Engineer: The target is Protein yippee-like, from Caryophyllales: MANESRVYSCNNCLNPVAFSKHLLSKAFVAKSGRAAMFGETMNVTVGEKTVKKLMTGDFTVGEIYCAKCGQVLGWKYFQAHQPNQVYKEGKFILELAKLVKSA

The starting nanobody is: QVQLVESGGGLVQAGGSLRLACIASGRTSSVDLMAWFRQAPGKEREFVAAIFWSSGSAYYGESVKGRFTISRDNAKNTVYLQMNRLKPEDTAVYFCAARLEAPFYSLSPGDVDFWGQGTQVTVSS

Predicted structure:
Amino acid sequence: MANESRVYSCNNCLNPVAFSKHLLSKAFVAKSGRAAMFGETMNVTVGEKTVKKLMTGDFTVGEIYCAKCGQVLGWKYFQAHQPNQVYKEGKFILELAKLVKSA
Amino acid sequence: QVQLVESGGGLVQAGGSLRLACIASGRTSSVDLMAWFRQAPGKEREFVAAIFWSSGSAYYGESVKGRFTISRDNAKNTVYLQMNRLKPEDTAVYFCAARLEAPFYSLSPGDVDFWGQGTQVTVSS
């Protein structure tokens, strides 16, 4: 039997950026709508690291860009400075409103 | 710093309605997301609803979708939770929450920047 995995693609240029099998959590929101955490992505570039200071702790993050068209798709977490937030390190948050999903 | 003050809680019969309010004060210019959470006795805080400060886009927990409405009055720095068709299961302390500007917000209480003191809602059968 075939094991099907759906693909999320940039909604601007249809560049594939993530497989549904790498989806870890949909329990996120962004200004554009719902967002999701992925363990892996593809065909993206990540921008300059910045430190964000939140009451829950500091994070080092970088913006995710579609490698084809440059649309900002989300953030990558590089470092969480509090132990209870370390699960986010190395993970990608993508804005679902900026993606289309294949069947 | 941001201070959050809730009001509007109380005792209500099942099927009734309540409207909660949360007034934000202090350094509110960096607040981006306002939310309501609730905590029933013996349970962890759970997400109820959230609204973006600038766009007014709103998001709801599954157990309240269709019954509760979150809204905002920009001029008053106030967020409301209209609770309709209340059930005994809605009995909880309701907390206002605020999130500072970030690209993404987990719906976990562990990611909240500021909490209010809470207001009790009790729904009797």

Analyst: All structures and binding effects here are computed predictions, not measurements.

Engineer: Numbering sequentially along each chain, sort the binder variant with p.Asp32Arg, p.Ser106Asn and p.Asp113Gln: stronger, weaker or no change?

Analyst: Predicted weaker, so the start remains the working design. Asp32 originally pairs with target Lys31, while Ser106 and Asp113 rest against target Phe28 and Met55. The variant has no reliable pose. Arginine may repel the lysine, but its effect is not isolated.

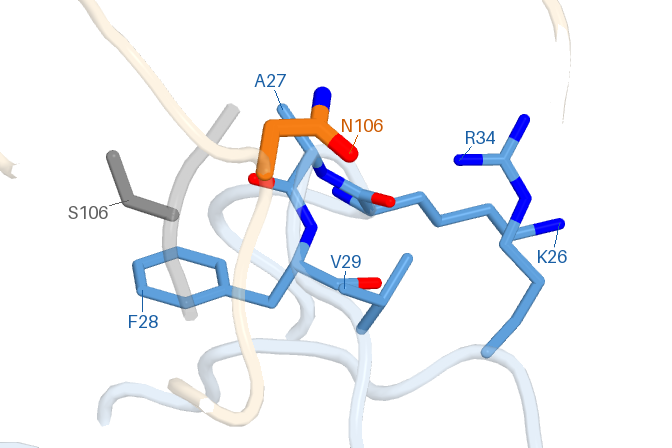
Binder p.Ser106Asn is overlaid on the earlier pose, old side chain gray and new orange, with target Ala27, Phe28 and Val29 in blue. Each close-up shows one of several predicted models, with close polar atoms joined by dashes; the text follows the consensus of the predictions, so the two can differ.

Engineer: With p.Ala102Glu, p.Ser108Arg and p.Asp111Glu, would you call the binder stronger or weaker?

Analyst: Stronger in the prediction, and all three enter the working design. Positions 102 and 108 previously lack steady contacts; now Glu102 grazes target Leu54, Thr56 and Phe59, and Arg108 lies against target Tyr87. Glu111 keeps aspartate's hydrogen bond to target Gln85 and salt bridge to Lys88, adding a bond to Tyr87. Longer side chains may reach better, though the credit is shared.

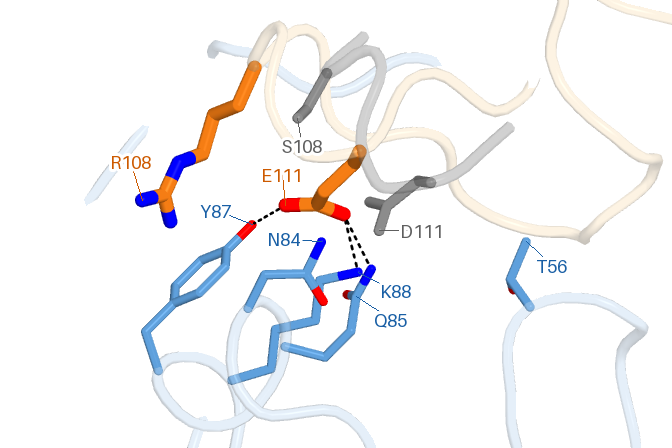
Binder p.Asp111Glu and p.Ser108Arg appear with target Gln85, Tyr87 and Lys88.

Engineer: If p.Arg27Lys, p.Tyr59Asp and p.Glu111Leu go in, is the complex more or less stable?

Analyst: Far less stable as modelled, with no dependable pose. Binder Arg27 has no steady contact to lose, but Tyr59 covers target Val29, Gly33 and Arg34. Losing that ring could hurt, as could replacing the partner of target Lys88 with uncharged leucine.

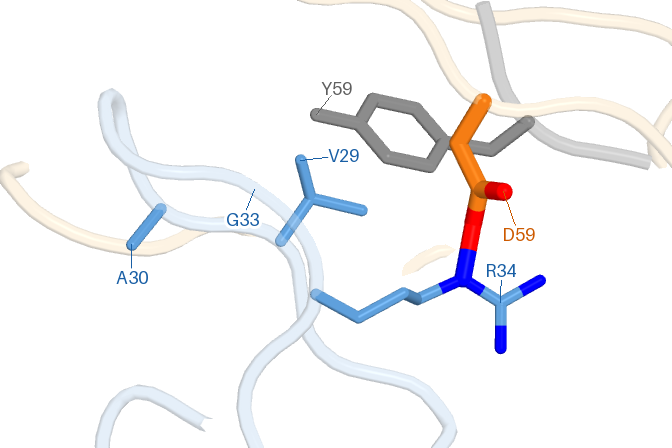
Binder p.Tyr59Asp appears with target Val29, Gly33 and Arg34.

Engineer: Which bin takes p.Phe104Tyr: stronger, weaker or no change?

Analyst: Predicted stronger, and it is carried forward. The ring still sits against target Ala30, Trp75, Ile93 and Glu95, and now hydrogen-bonds to Glu95. The added hydroxyl probably suits a hydrophobic site that includes an acid. Elsewhere, binder Glu102 gains bonds to the target backbone at Met55 and Thr56, while binder Gly110 loses one to target Asn84.

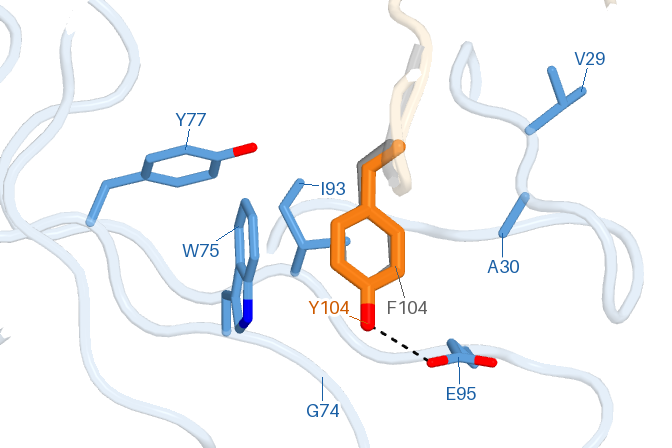
Binder p.Phe104Tyr appears with target Trp75, Ile93 and Glu95.

Engineer: Do p.Glu101Asp, p.Tyr104Phe and p.Glu111Asp make a stronger or weaker binder?

Analyst: Much weaker, by prediction. The shorter acids at 101 and 111 lose their salt bridges to target Lys31 and Lys88. Phenylalanine keeps most of the packing but cannot hydrogen-bond to target Glu95. These polar losses plausibly add up.

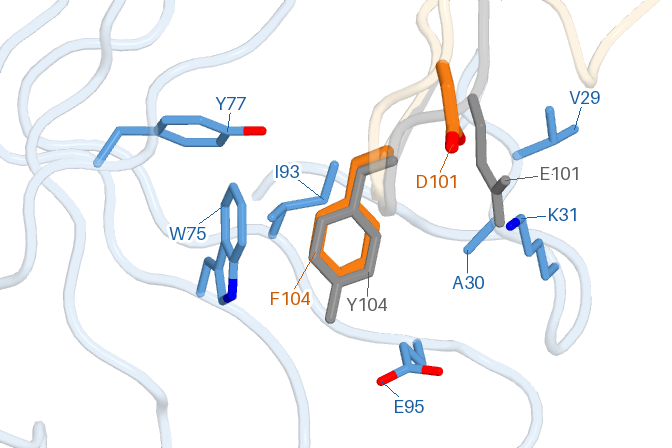
Binder p.Tyr104Phe and p.Glu101Asp appear with target Lys31, Trp75 and Glu95.

Engineer: Is the complex more or less stable with p.Glu102Phe?

Analyst: Less stable in the model. Glutamate hydrogen-bonds to target Met55 and Thr56, whereas phenylalanine only leans on target Leu54 and Trp75. The ring apparently fails to replace what the acid offers beside this loop.

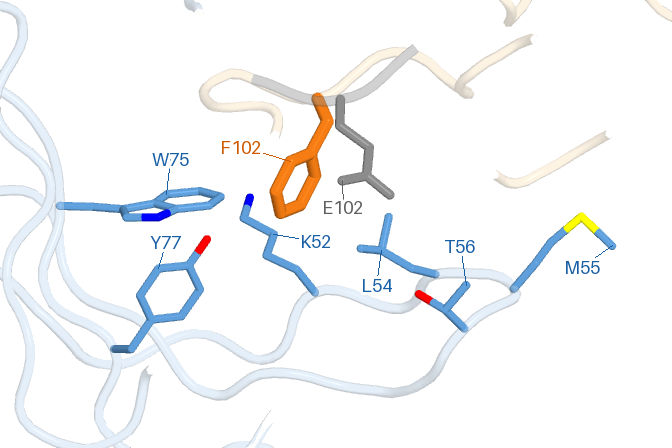
Binder p.Glu102Phe appears with target Leu54, Met55, Thr56 and Trp75.

Engineer: How does p.Asp32Trp sort: stronger, weaker or unchanged?

Analyst: Predicted far weaker. This CDR1 mutation replaces the acid paired with target Lys31 by a large neutral ring. Lost charge or added bulk could be responsible; there is no trustworthy pose to distinguish them.

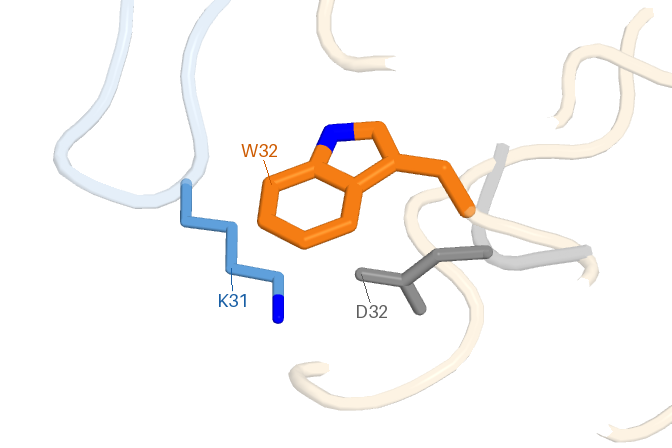
Binder p.Asp32Trp is overlaid on the earlier pose with target Lys31.

Engineer: Would you call the binder stronger or weaker with p.Arg108Ser?

Analyst: Neither; predicted binding is comparable, and the working design keeps arginine. Serine gives up the contact with target Tyr87, while binder Pro103 gains one with target Leu54. The arginine contact seems either minor or compensated.

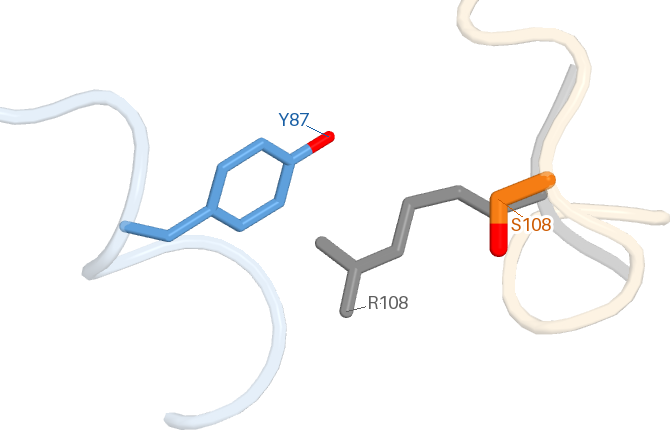
Binder p.Arg108Ser appears with target Tyr87.

Engineer: With p.Leu33Tyr, p.Phe52His and p.Tyr104Pro, is the complex more or less stable?

Analyst: Much less stable as computed, and the binder cannot be placed reliably. In the working design, Leu33 and Phe52 both touch target Val29, with Phe52 extending over Ala30 and Lys31. Their replacements are more polar, and proline removes the ring bonded to target Glu95. Any of these could contribute.

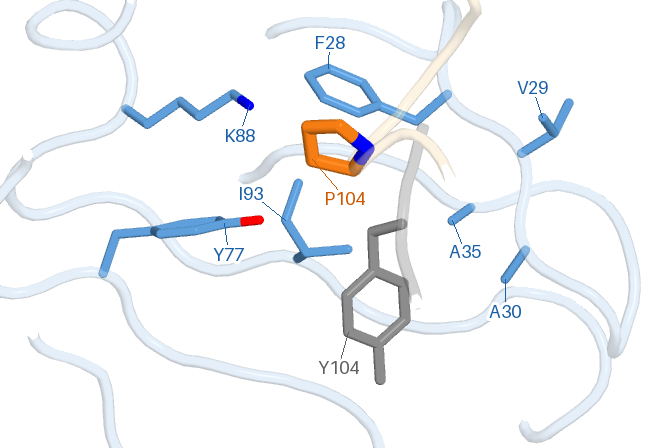
Binder p.Tyr104Pro is overlaid on the earlier pose with target Ala30, Ala35 and Ile93.

Engineer: Sort p.Ser30Gly, p.Arg99Tyr and p.Pro103Lys together: stronger, weaker or no change?

Analyst: Predicted stronger, and all three join the working design. Lys103 retains proline's contact with target Trp75 and adds a salt bridge to target Glu63. Binder position 30 has no steady contact either way, and 99 loses a faint one with target Thr56. The new charge pair is a plausible cause, though not isolated. Binder Glu102 loses its bonds to the target backbone, so those appear dispensable here.

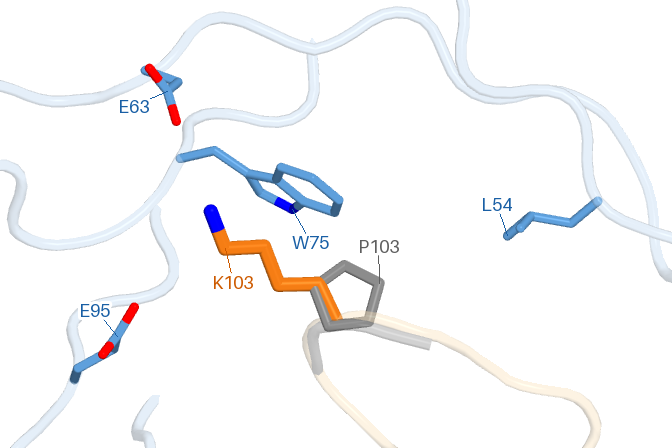
Binder p.Pro103Lys appears with target Glu63 and Trp75.

Engineer: On this background, does p.Asp32Trp give a stronger or weaker binder?

Analyst: Again far weaker in the prediction, without a credible pose. Tryptophan cannot keep the salt bridge to target Lys31, and the new pair at target Glu63 apparently does not make up for the substitution.

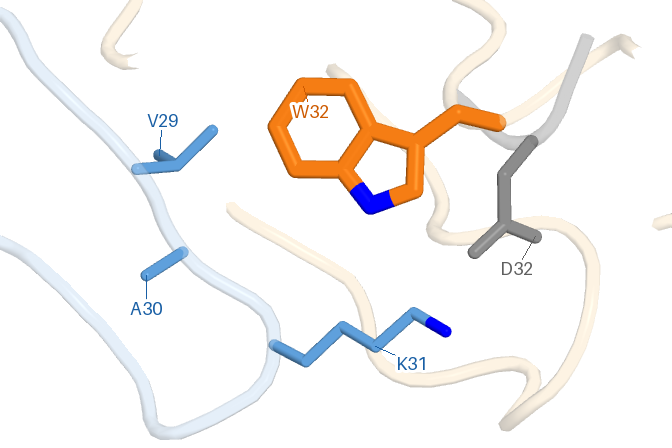
Binder p.Asp32Trp is overlaid on the earlier pose with target Val29, Ala30 and Lys31.

Engineer: If p.Asp32Trp comes with p.Glu102Ser and p.Lys103Pro, is the complex more or less stable?

Analyst: Predicted far less stable, with its geometry unresolved. The charges pairing with target Lys31 and Glu63 both go, and the side chain touching target Leu54 shrinks. Tryptophan alone already causes a large drop, so the other mutations' costs are unclear.

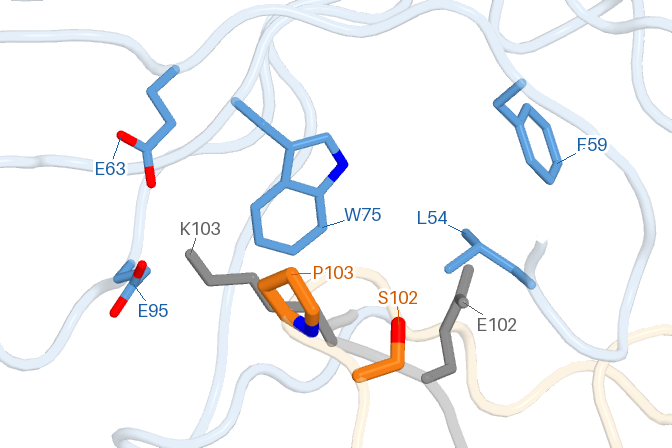
Binder p.Lys103Pro and p.Glu102Ser appear with target Leu54, Glu63 and Trp75.

Engineer: Where does the variant with p.Glu102Gly, p.Lys103Gly and p.Arg108Glu fall: stronger, weaker or unchanged?

Analyst: Weaker, as modelled. Packing against target Leu54 and Trp75 fades to light contact, and the bridge to Glu63 disappears. Position 108 leaves target Tyr87 and only brushes Ala27. Adjacent glycines may also loosen CDR3.

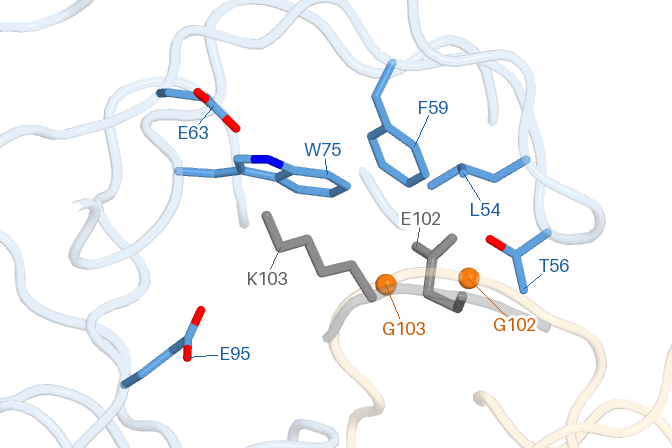
Binder p.Lys103Gly and p.Glu102Gly appear with target Leu54, Glu63 and Trp75.

Engineer: Is the binder stronger or weaker after p.Ser106Lys?

Analyst: Predicted weaker. Lysine keeps serine's contact with target Phe28 and reaches Tyr87, but binder Arg108 stops packing against that tyrosine, and binder Tyr105 against target Val29. A long, positive side chain may disturb its neighbours here.

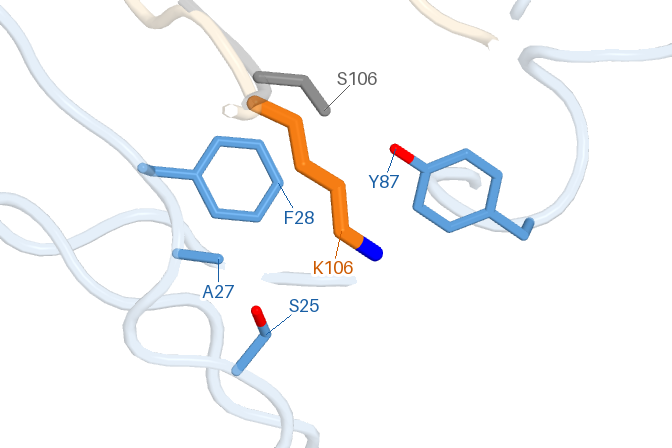
Binder p.Ser106Lys appears with target Phe28 and Tyr87.

Engineer: Do p.Phe52Tyr, p.Tyr59Ser and p.Tyr104Gly leave the complex more or less stable?

Analyst: Far less stable by prediction, with no convincing pose. Position 52 adds a hydroxyl to the ring covering target Val29 through Lys31. Position 59 loses the tyrosine bonded to the target backbone at Ala30 and Gly33, and 104 loses its whole side chain beside target Trp75. Removing two rings probably matters, though neither is isolated.

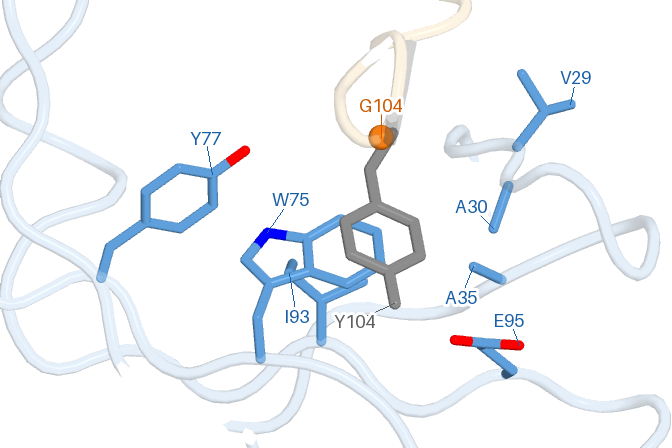
Binder p.Tyr104Gly appears with target Trp75, Ile93 and Glu95.

Engineer: Sort the combination p.Leu100Ile, p.Tyr104Arg and p.Tyr105Ala: stronger, weaker or no change?

Analyst: Predicted much weaker, and the new contacts are uncertain. Beforehand, Leu100 touches target Met55, and Tyr105 holds target Val29 through packing and a backbone hydrogen bond. Isoleucine changes the branching and alanine removes a ring. Arg104 could in principle pair with target Glu95, but may fit its hydrophobic surroundings poorly.

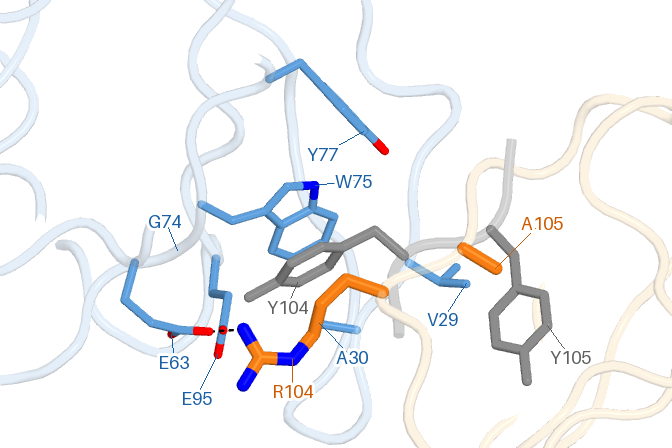
Binder p.Tyr104Arg and p.Tyr105Ala appear with target Val29, Trp75 and Glu95.

Engineer: With p.Lys103Pro, p.Arg108Ser and p.Glu111Asp, is the complex more or less stable?

Analyst: Less stable, as computed. Pro103 touches target Trp75 but cannot pair with Glu63, and Ser108 loses target Tyr87. Asp111 still bonds to target Tyr87 and Lys88 but loses Gln85. Since p.Arg108Ser alone changes little on an earlier background, the other two are likelier causes.

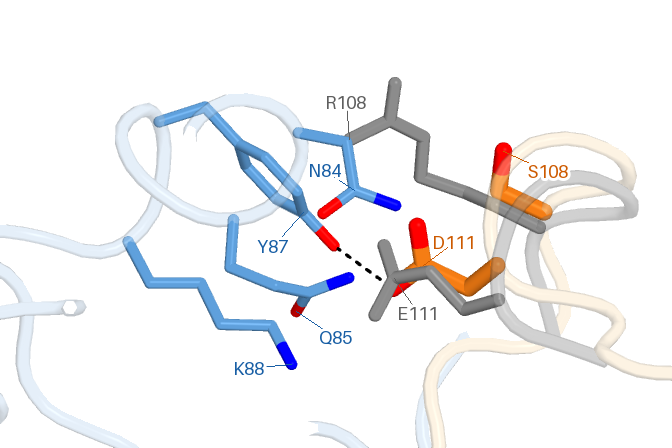
Binder p.Glu111Asp and p.Arg108Ser appear with target Gln85, Tyr87 and Lys88.

Engineer: Which design comes out best overall?

Analyst: The one carrying p.Ser30Gly, p.Arg99Tyr, p.Ala102Glu, p.Pro103Lys, p.Phe104Tyr, p.Ser108Arg and p.Asp111Glu. It is predicted to bind far better than the start, with a confidently modelled interface: QVQLVESGGGLVQAGGSLRLACIASGRTSGVDLMAWFRQAPGKEREFVAAIFWSSGSAYYGESVKGRFTISRDNAKNTVYLQMNRLKPEDTAVYFCAAYLEEKYYSLRPGEVDFWGQGTQVTVSS

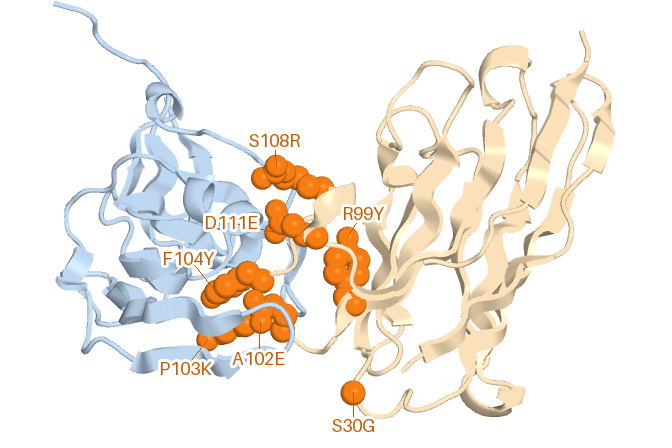
The whole complex shows the target in pale blue and the binder in pale orange, with side chains that differ from the start as orange spheres.

Engineer: What does this target want from a binder?

Analyst: The predictions favor aromatic packing surrounded by matched charges. Binder position 104 does best as tyrosine, lying against target Trp75 and Ile93 while bonding to Glu95. Binder Phe52, Tyr59 and Tyr105 cover target Val29, though their mutations only come in groups. The backbones of binder Tyr105 and Leu107 pair with target Val29 and Ala27.

Around that core, they favor aspartate at 32 for target Lys31, glutamate at 102 beside target Leu54, lysine at 103 for target Glu63, and glutamate at 111 for target Gln85, Tyr87 and Lys88. Binder position 108 tolerates serine as well as arginine.

They disfavor tryptophan at binder position 32, phenylalanine at 102 and lysine at 106, along with combinations that strip the central rings or break the salt bridges.